# Nanobody contacts on a helix-and-strand surface of HapK

A phenylalanine on a strand of the target, the REDY-like protein HapK from Pseudomonadota, offers its ring to the binder, flanked by largely nonpolar helical residues and a polar loop. The binder is a 115-residue nanobody. Every structure and binding outcome here is computed, not measured.

Target sequence: MTTVIVLFNLKPGVSVADYERFARETDLPIVNKLPSVNHFEVLRSTGLLGGGNAPFQYIEILRLKSLEALGNDVSSDTMKRVAAEFRKLADNPQFILTESVGAQQ

Starting nanobody: EVQLVESGGGLVQAGESLRLSCAASGSLSGIYSMGWYRQPPGKQREGVAAIILGLYESYAESVKGRFAISKANAKNTVYLQMNSLRPEDTAVYYCKVSKVSGDYWGQGTQVTVSS

Co-folded model of the target and the binder:
């Protein structure tokens, strides 16, 4: 089981309201229905625990059956449109592959 | 098995542009990332730019706004357009393809930017 973490800030001039509308109405519903996706959530940073600004405004957590299965699901015209909209909003998003260090399966 | 053939490196002056190409062949199913790394003289290899899942682009902060990655799907070729080159961009540039089974690397192409 693979978890992908996506870290990003919004592009200059993109409002929180516009991005979060896209996230709630388009990104979350569509991505969570993909067969390859076990869980997808979008988190807004509210700051560092010790105070000050977090280095990224948004964190996405994407829990997958496999990267290969996701690759098949995202080839659709629908996912191409969703990705194109995300690219207009997010500034240079970083995609991090992770594996669990814990014992849970 | 993936084979990668790189081209487009060379010697240029600061402020000029280069375009690198990486043609991929062989077993191309299951690729989740295609992109570029570089190794500056005396330094470790570092990521430059990648296309993830054929949908998303990601860049190192040092090249953001100057470099652009793209892919010609019909040719299975990934390009790196390098604009506004600086002497610190001097490095061997490597194409990389990532599959679940492992990573595949090109042989590297030298980019040298003189002041």
């Amino acid at each position: 089981m693979t978890t992908v973490i996506v870290l990003f800030n919004l592009k200059p001039g993109v409002s929180v309201a516009d991005y979060e509308r896209f996230a709630r109405e388009t990104d979350l519903p569509i991505v969570n229905k993909l067969p390859s996706v076990n869980h997808f959530e979008v988190l807004r940073s509210t700051g560092l625990l010790g105070g000050g600004n977090a280095p990224f405004q948004y964190i996405e957590i994407l829990r997958l059956k496999s990267l290969e299965a996701l690759g098949n699901d995202v080839s659709s015209d629908t996912m191409k449109r969703v990705a194109a909209e995300f690219r207009k909003l997010a500034d240079n998003p970083q995609f991090i592959l992770t594996e669990s260090v814990g014992a849970q399966q | 098995e993936v084979q990668l053939v790189e081209s487009g490196g060379g010697l240029v002056q600061a402020g000029e542009s280069l375009r690198l190409s990486c043609a991929a062949s062989g077993s191309l199913s299951g690729i989740y990332s295609m992109g570029w790394y570089r190794q500056p003289p005396g330094k470790q290899r570092e990521g430059v730019a990648a296309i993830i899942l054929g949908l998303y682009e990601s860049y190192a902060e040092s090249v953001k706004g100057r470099f652009a990655i793209s892919k010609a799907n019909a040719k299975n070729t990934v390009y790196l357009q390098m604009n506004s080159l600086r002497p610190e961009d001097t490095a061997v540039y490597y194409c990389k393809v990532s599959k679940v089974s492992g990573d595949y690397w090109g042989q590297g192409t030298q980019v040298t930017v003189s002041s």

Numbering is sequential along each chain and follows no antibody scheme. Each round edits the current lead, initially the starting nanobody.

## CDR2 and its surroundings

Round 1 makes L55I+Y56T in CDR2. Binder L55 lies against target V74, K80 and A83, with a backbone hydrogen bond to R87, while binder Y56 meets target A83, F86 and F95. The prediction is a loss in affinity. No reliable binding geometry emerges, but threonine plausibly covers too little of the target's two phenylalanines.

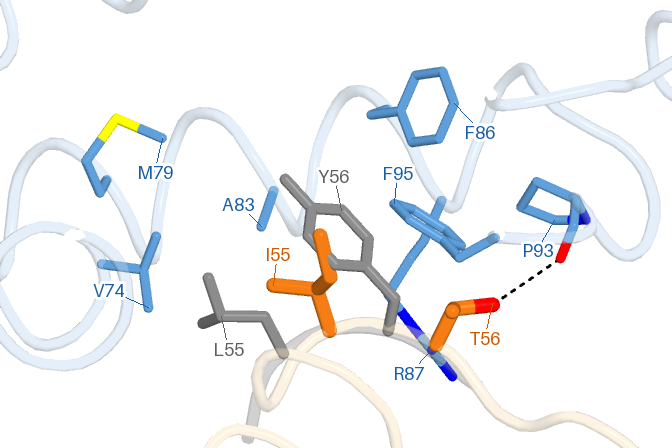
L55I+Y56T near target V74, A83, F86 and F95, with old side chains gray, new ones orange and target residues blue. Here and below, any dashes link polar atoms that lie close in one sampled model; the text follows the consensus of the predictions, so the two can differ.

Round 2 makes L53G+G102A. Binder L53 touches target L70, whereas G102 in CDR3 has no lasting contact. Binding is predicted to be poorer. The variant's placement is uncertain; glycine may sacrifice nonpolar contact and loosen CDR2, although its effect is not isolated.

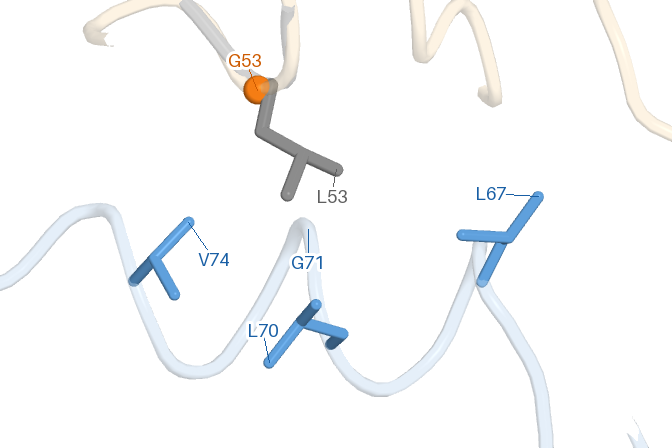
L53G superimposed on the earlier pose, near target L67, L70 and V74.

Round 3, L55F+Y56L, changes both residues that share target A83. The model indicates lower affinity than the current lead. It settles on no clear complex, suggesting that hydrophobicity alone is insufficient and that shape matters.

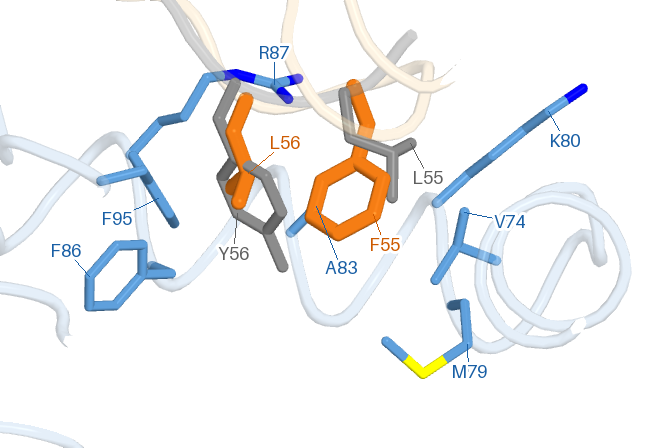
L55F+Y56L beside target V74, K80, F86 and F95.

Round 4 makes S58D+Y59W. Binder S58 hydrogen-bonds to target Q94 and the P93 backbone; binder Y59 rests on target N92 and bonds to it through its own backbone. The variant is expected to fall short of the current lead. Its contacts are unresolved, but aspartate cannot replace serine as a hydrogen-bond donor, and tryptophan may crowd the target loop.

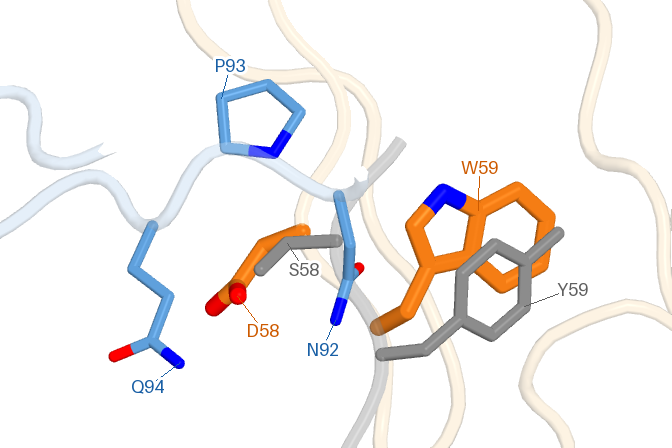
S58D+Y59W beside target N92, P93 and Q94.

Round 5, L53T+L55F, replaces the leucines facing target L70 and V74, respectively. With these edits, the binder is predicted to underperform the current lead. It cannot be placed reliably. Less nonpolar surface at 53 or more bulk at 55 could be responsible.

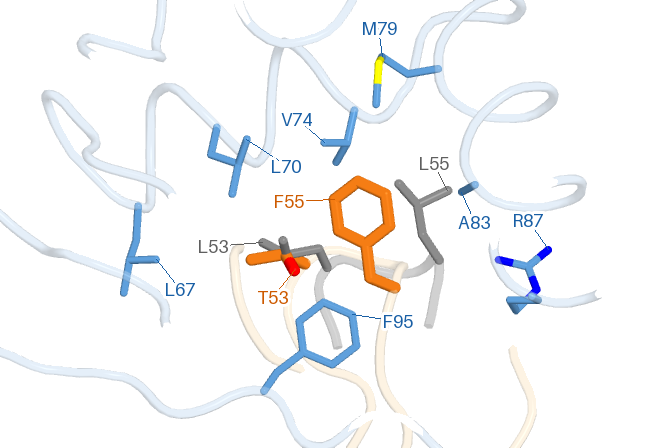
L53T+L55F near target L67, L70, V74 and A83.

Round 6, L55M+Y56T, alters the pair spanning target V74 to F95. Looser binding is predicted. No dependable pose results, and flexible methionine apparently cannot offset whatever is lost with the neighboring ring.

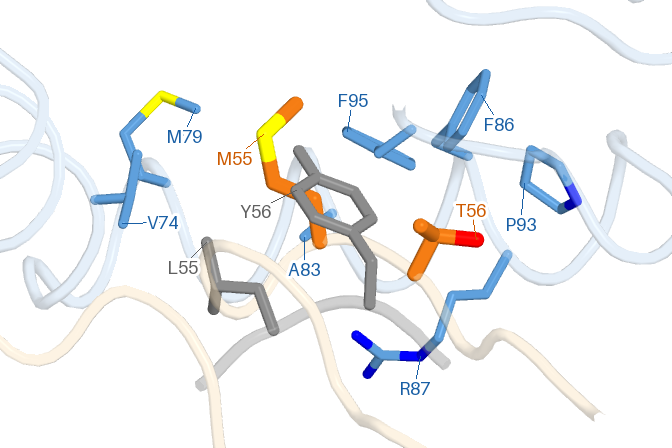
L55M+Y56T near target V74, A83, F86 and F95.

Round 7 makes Y32R+Y56R. Y32 in CDR1 contacts target L67 and L97, while binder Y56 faces the target phenylalanines. The computed result is a loss in affinity. The complex is poorly defined, probably because both edits bring charge to nonpolar surfaces.

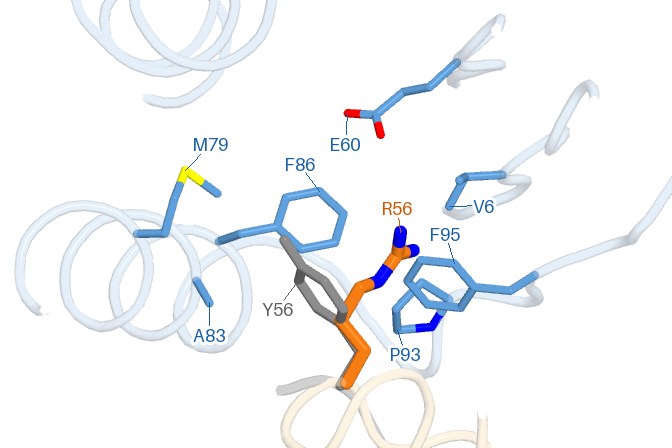
Y56R superimposed on the earlier pose, near target E60, A83, F86 and F95.

Round 8, L55Y+Y56P, changes the segment whose backbone bonds to target R87. Modelled binding is poorer. Although the new contacts are unknown, proline removes an aromatic ring and restricts the backbone, and tyrosine may be too large at 55.

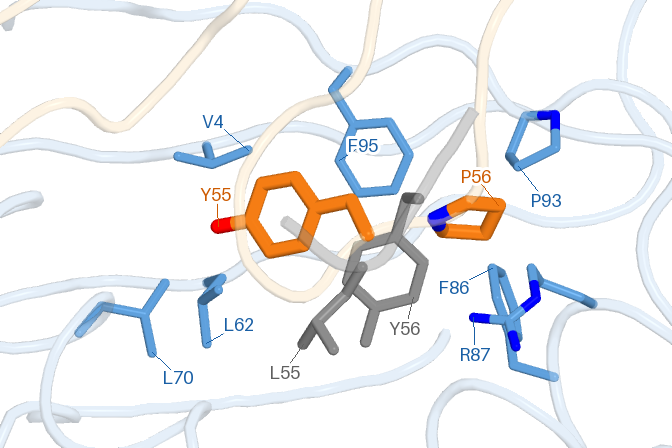
L55Y+Y56P superimposed on the earlier pose, near target L70, F86, R87 and F95.

Round 9, Y56R+Y59K, replaces the tyrosines at target F95 and N92, respectively. The binder is predicted to lose affinity relative to the current lead. No convincing arrangement is found; flexible, charged chains seem poor substitutes for these flat rings.

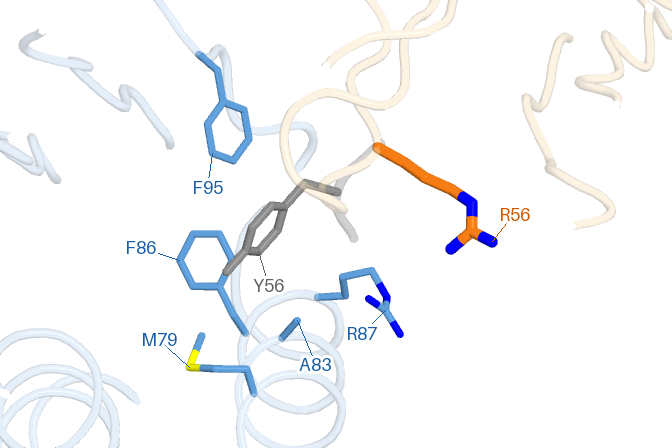
Y56R superimposed on the earlier pose, near target A83, F86, R87 and F95.

Round 10 makes I52G+S58T. Binder I52 leans on target F95, and binder S58 bonds to target P93 and Q94. The variant is expected to bind less well than the current lead. Its geometry is uncertain. Threonine retains a hydroxyl, so removing the isoleucine side chain is the likelier cause, though the two are not separated.

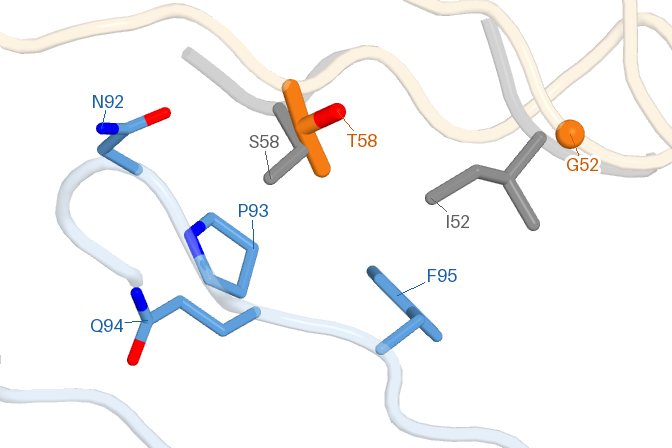
I52G+S58T beside target P93, Q94 and F95.

Round 11, L55T+Y56V, returns to the pair around target A83. The binder underperforms the current lead in the prediction. Its contacts cannot be assigned, but these short, branched side chains may not reach across the site.

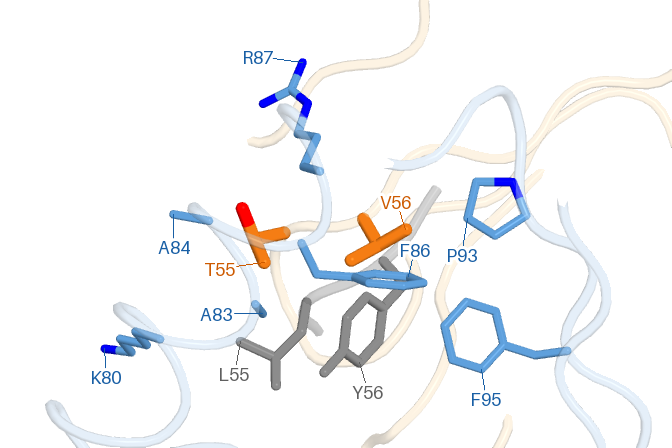
L55T+Y56V near target K80, A83, F86 and F95.

Round 12, L55V+Y56R, changes the residues touching target K80 and F86, respectively. Looser binding is expected. As in the other variants with arginine at 56, the pose is indeterminate, consistent with a patch that disfavors charge.

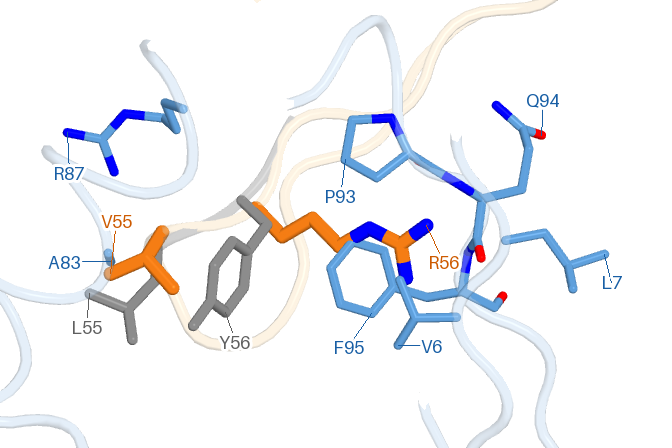
L55V+Y56R superimposed on the earlier pose, near target A83, R87 and F95.

## The helical face around target L70

Round 13 makes L53F+Y56F. Binder L53 reaches target L70, while binder Y56 sits against target A83, F86 and F95. The prediction is a large gain in affinity, and both edits pass into the current lead.

Binder F53 now spreads over target L67, L70, G71 and V74. Glycine has no side chain, so G71 plausibly leaves room for a ring to lie close to the helix. Binder F56 keeps the tyrosine's partners and may benefit from having no hydroxyl to bury. Binder Y32 loses its contact with target L97. This round alone cannot divide the credit between the edits.

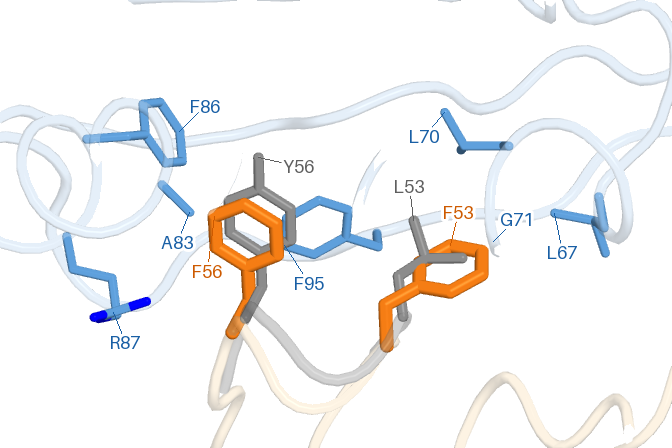
L53F+Y56F beside target L67, L70, G71, F86 and F95.

Round 14 makes F53L+D103S. Binder F53 covers the helix from target L67 to V74, whereas D103 in CDR3 has no persistent partner. Binding is predicted to be poorer than that of the current lead. The restored leucine touches only target L70, binder Y32 regains target L97, and binder S103 makes no steady contact. Since F56 is retained, the result suggests that the ring at 53 contributes, although an indirect effect of D103S remains possible.

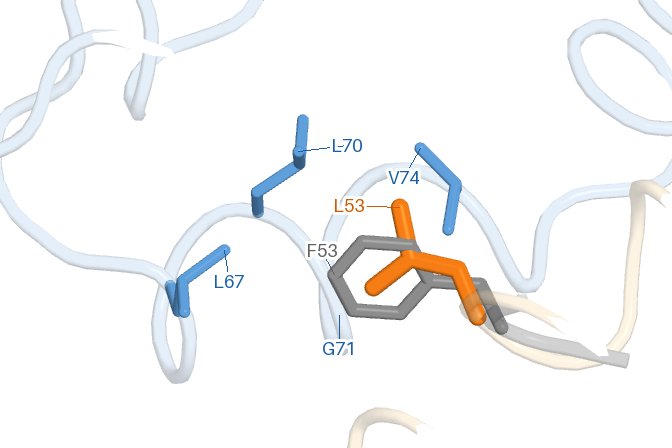
F53L beside target L67, L70, G71 and V74.

Round 15 makes F53H+V100F. Binder F53 lies over target L70 and G71, and V100 in CDR3 grazes target L67 and E68. The model indicates a large loss in affinity. No reliable complex emerges. Histidine may be too polar for this face, or phenylalanine too bulky at 100.

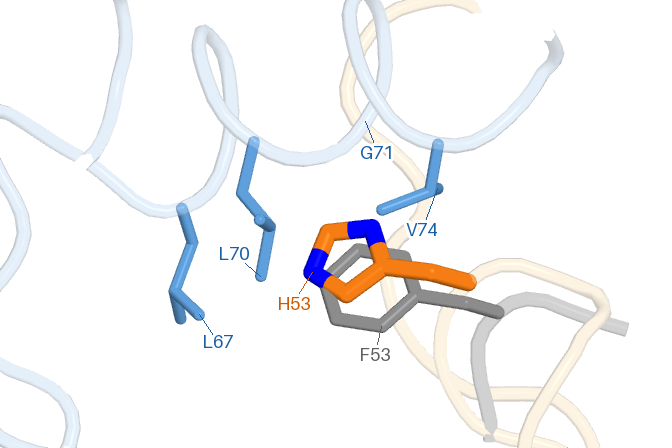
F53H beside target L67, L70, G71 and V74.

## The helical edges at target K80 and E68

Round 16 makes L55F+V100A. Binder L55 sits among target V74, K80 and A83 and bonds to R87; binder V100 only brushes the target. The variant is expected to fall far short of the current lead.

Binder F55 keeps the same packing partners but loses the backbone bond to target R87, and binder S58 loses its bond to target P93. Binder A100 has no stable contact. A new salt bridge from binder E57 to target R87, and renewed contact of binder Y32 with target L97, do not compensate. The larger ring plausibly displaces CDR2 enough to break its hydrogen bonds, though V100A may contribute.

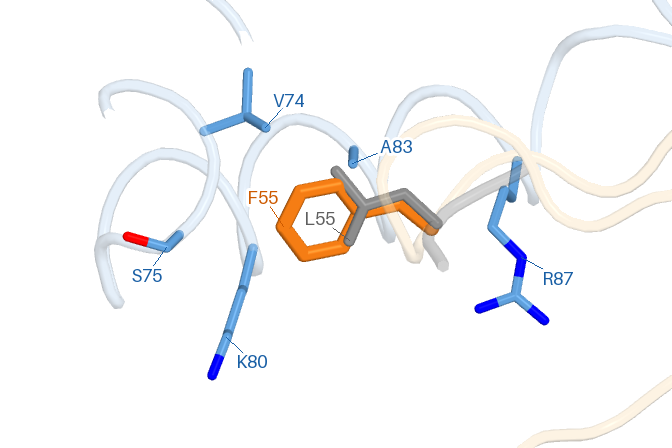
L55F beside target V74, K80, A83 and R87.

Round 17 makes L55W+E57Y. Binder L55 occupies the space between target V74 and A83, while binder E57 skims target N92 and P93. The binder is predicted to underperform the current lead by a wide margin. Its placement is unresolved, but crowding by tryptophan would fit the other results with rings at 55. The role of E57Y is unknown.

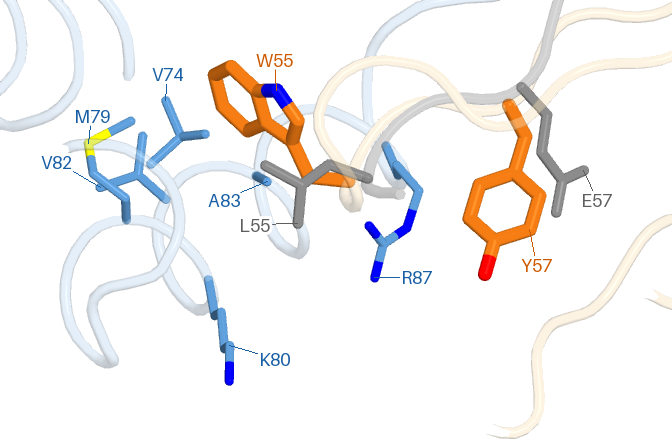
L55W+E57Y near target V74, K80, A83 and R87.

Round 18 makes G30N+V100P. G30 in CDR1 has no consistent contact, and binder V100 lies at the fringe of target L67 and E68. Tighter binding is predicted, and both edits are kept. Binder N30 rests against target E68 and hydrogen-bonds to it, an amide being a suitable donor for a carboxylate. Binder P100 remains marginal but might stiffen CDR3. The new bond is the more visible explanation, although neither edit is tested alone.

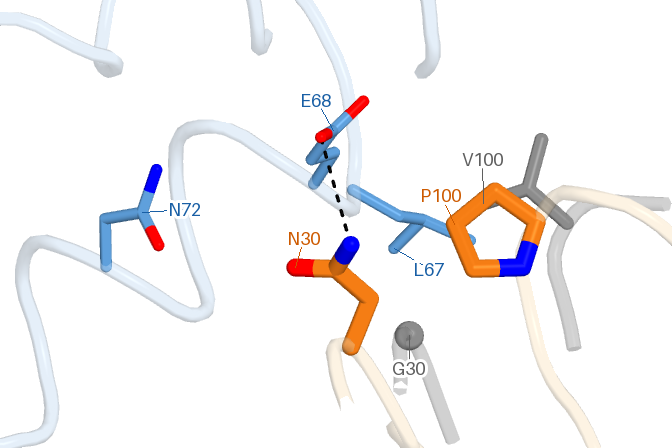
G30N+V100P near target L67, E68 and N72.

## The assembled interface

The best design overall carries G30N+L53F+Y56F+V100P. Its interface is confidently modelled, and it is predicted to bind far better than the starting nanobody.

Final nanobody: EVQLVESGGGLVQAGESLRLSCAASGSLSNIYSMGWYRQPPGKQREGVAAIIFGLFESYAESVKGRFAISKANAKNTVYLQMNSLRPEDTAVYYCKVSKPSGDYWGQGTQVTVSS

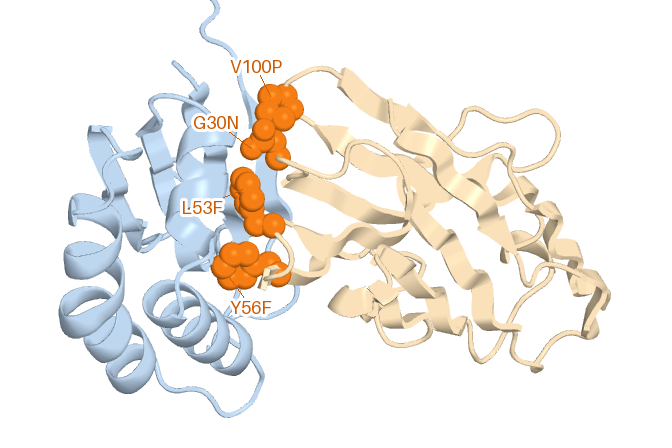
The final complex, with HapK pale blue, the nanobody pale orange and the side chains of G30N+L53F+Y56F+V100P as orange spheres.

The predictions favor a nonpolar CDR2 core with specific shapes. Binder position 53 suits phenylalanine, which in the final complex covers target L70, G71 and V74. Position 56 also suits phenylalanine, against target A83, F86, R87 and F95. Between them, leucine at 55 fits while preserving the backbone bond to target R87. Binder I52 and Y32 extend this surface onto target F95 and L67, respectively.

Around the core, the predictions favor polar partners. Binder N30 bonds to target E68, binder S58 to the target P93 backbone, and the binder Y59 backbone to target N92 and Q94. Framework K64, never edited, forms a salt bridge with target D91.

The predictions disfavor small or polar residues at binder position 53, rings or short branched chains at 55, nonaromatic residues at 56, and glycine at 52. Because every round pairs two edits, these preferences are inferences from combined changes.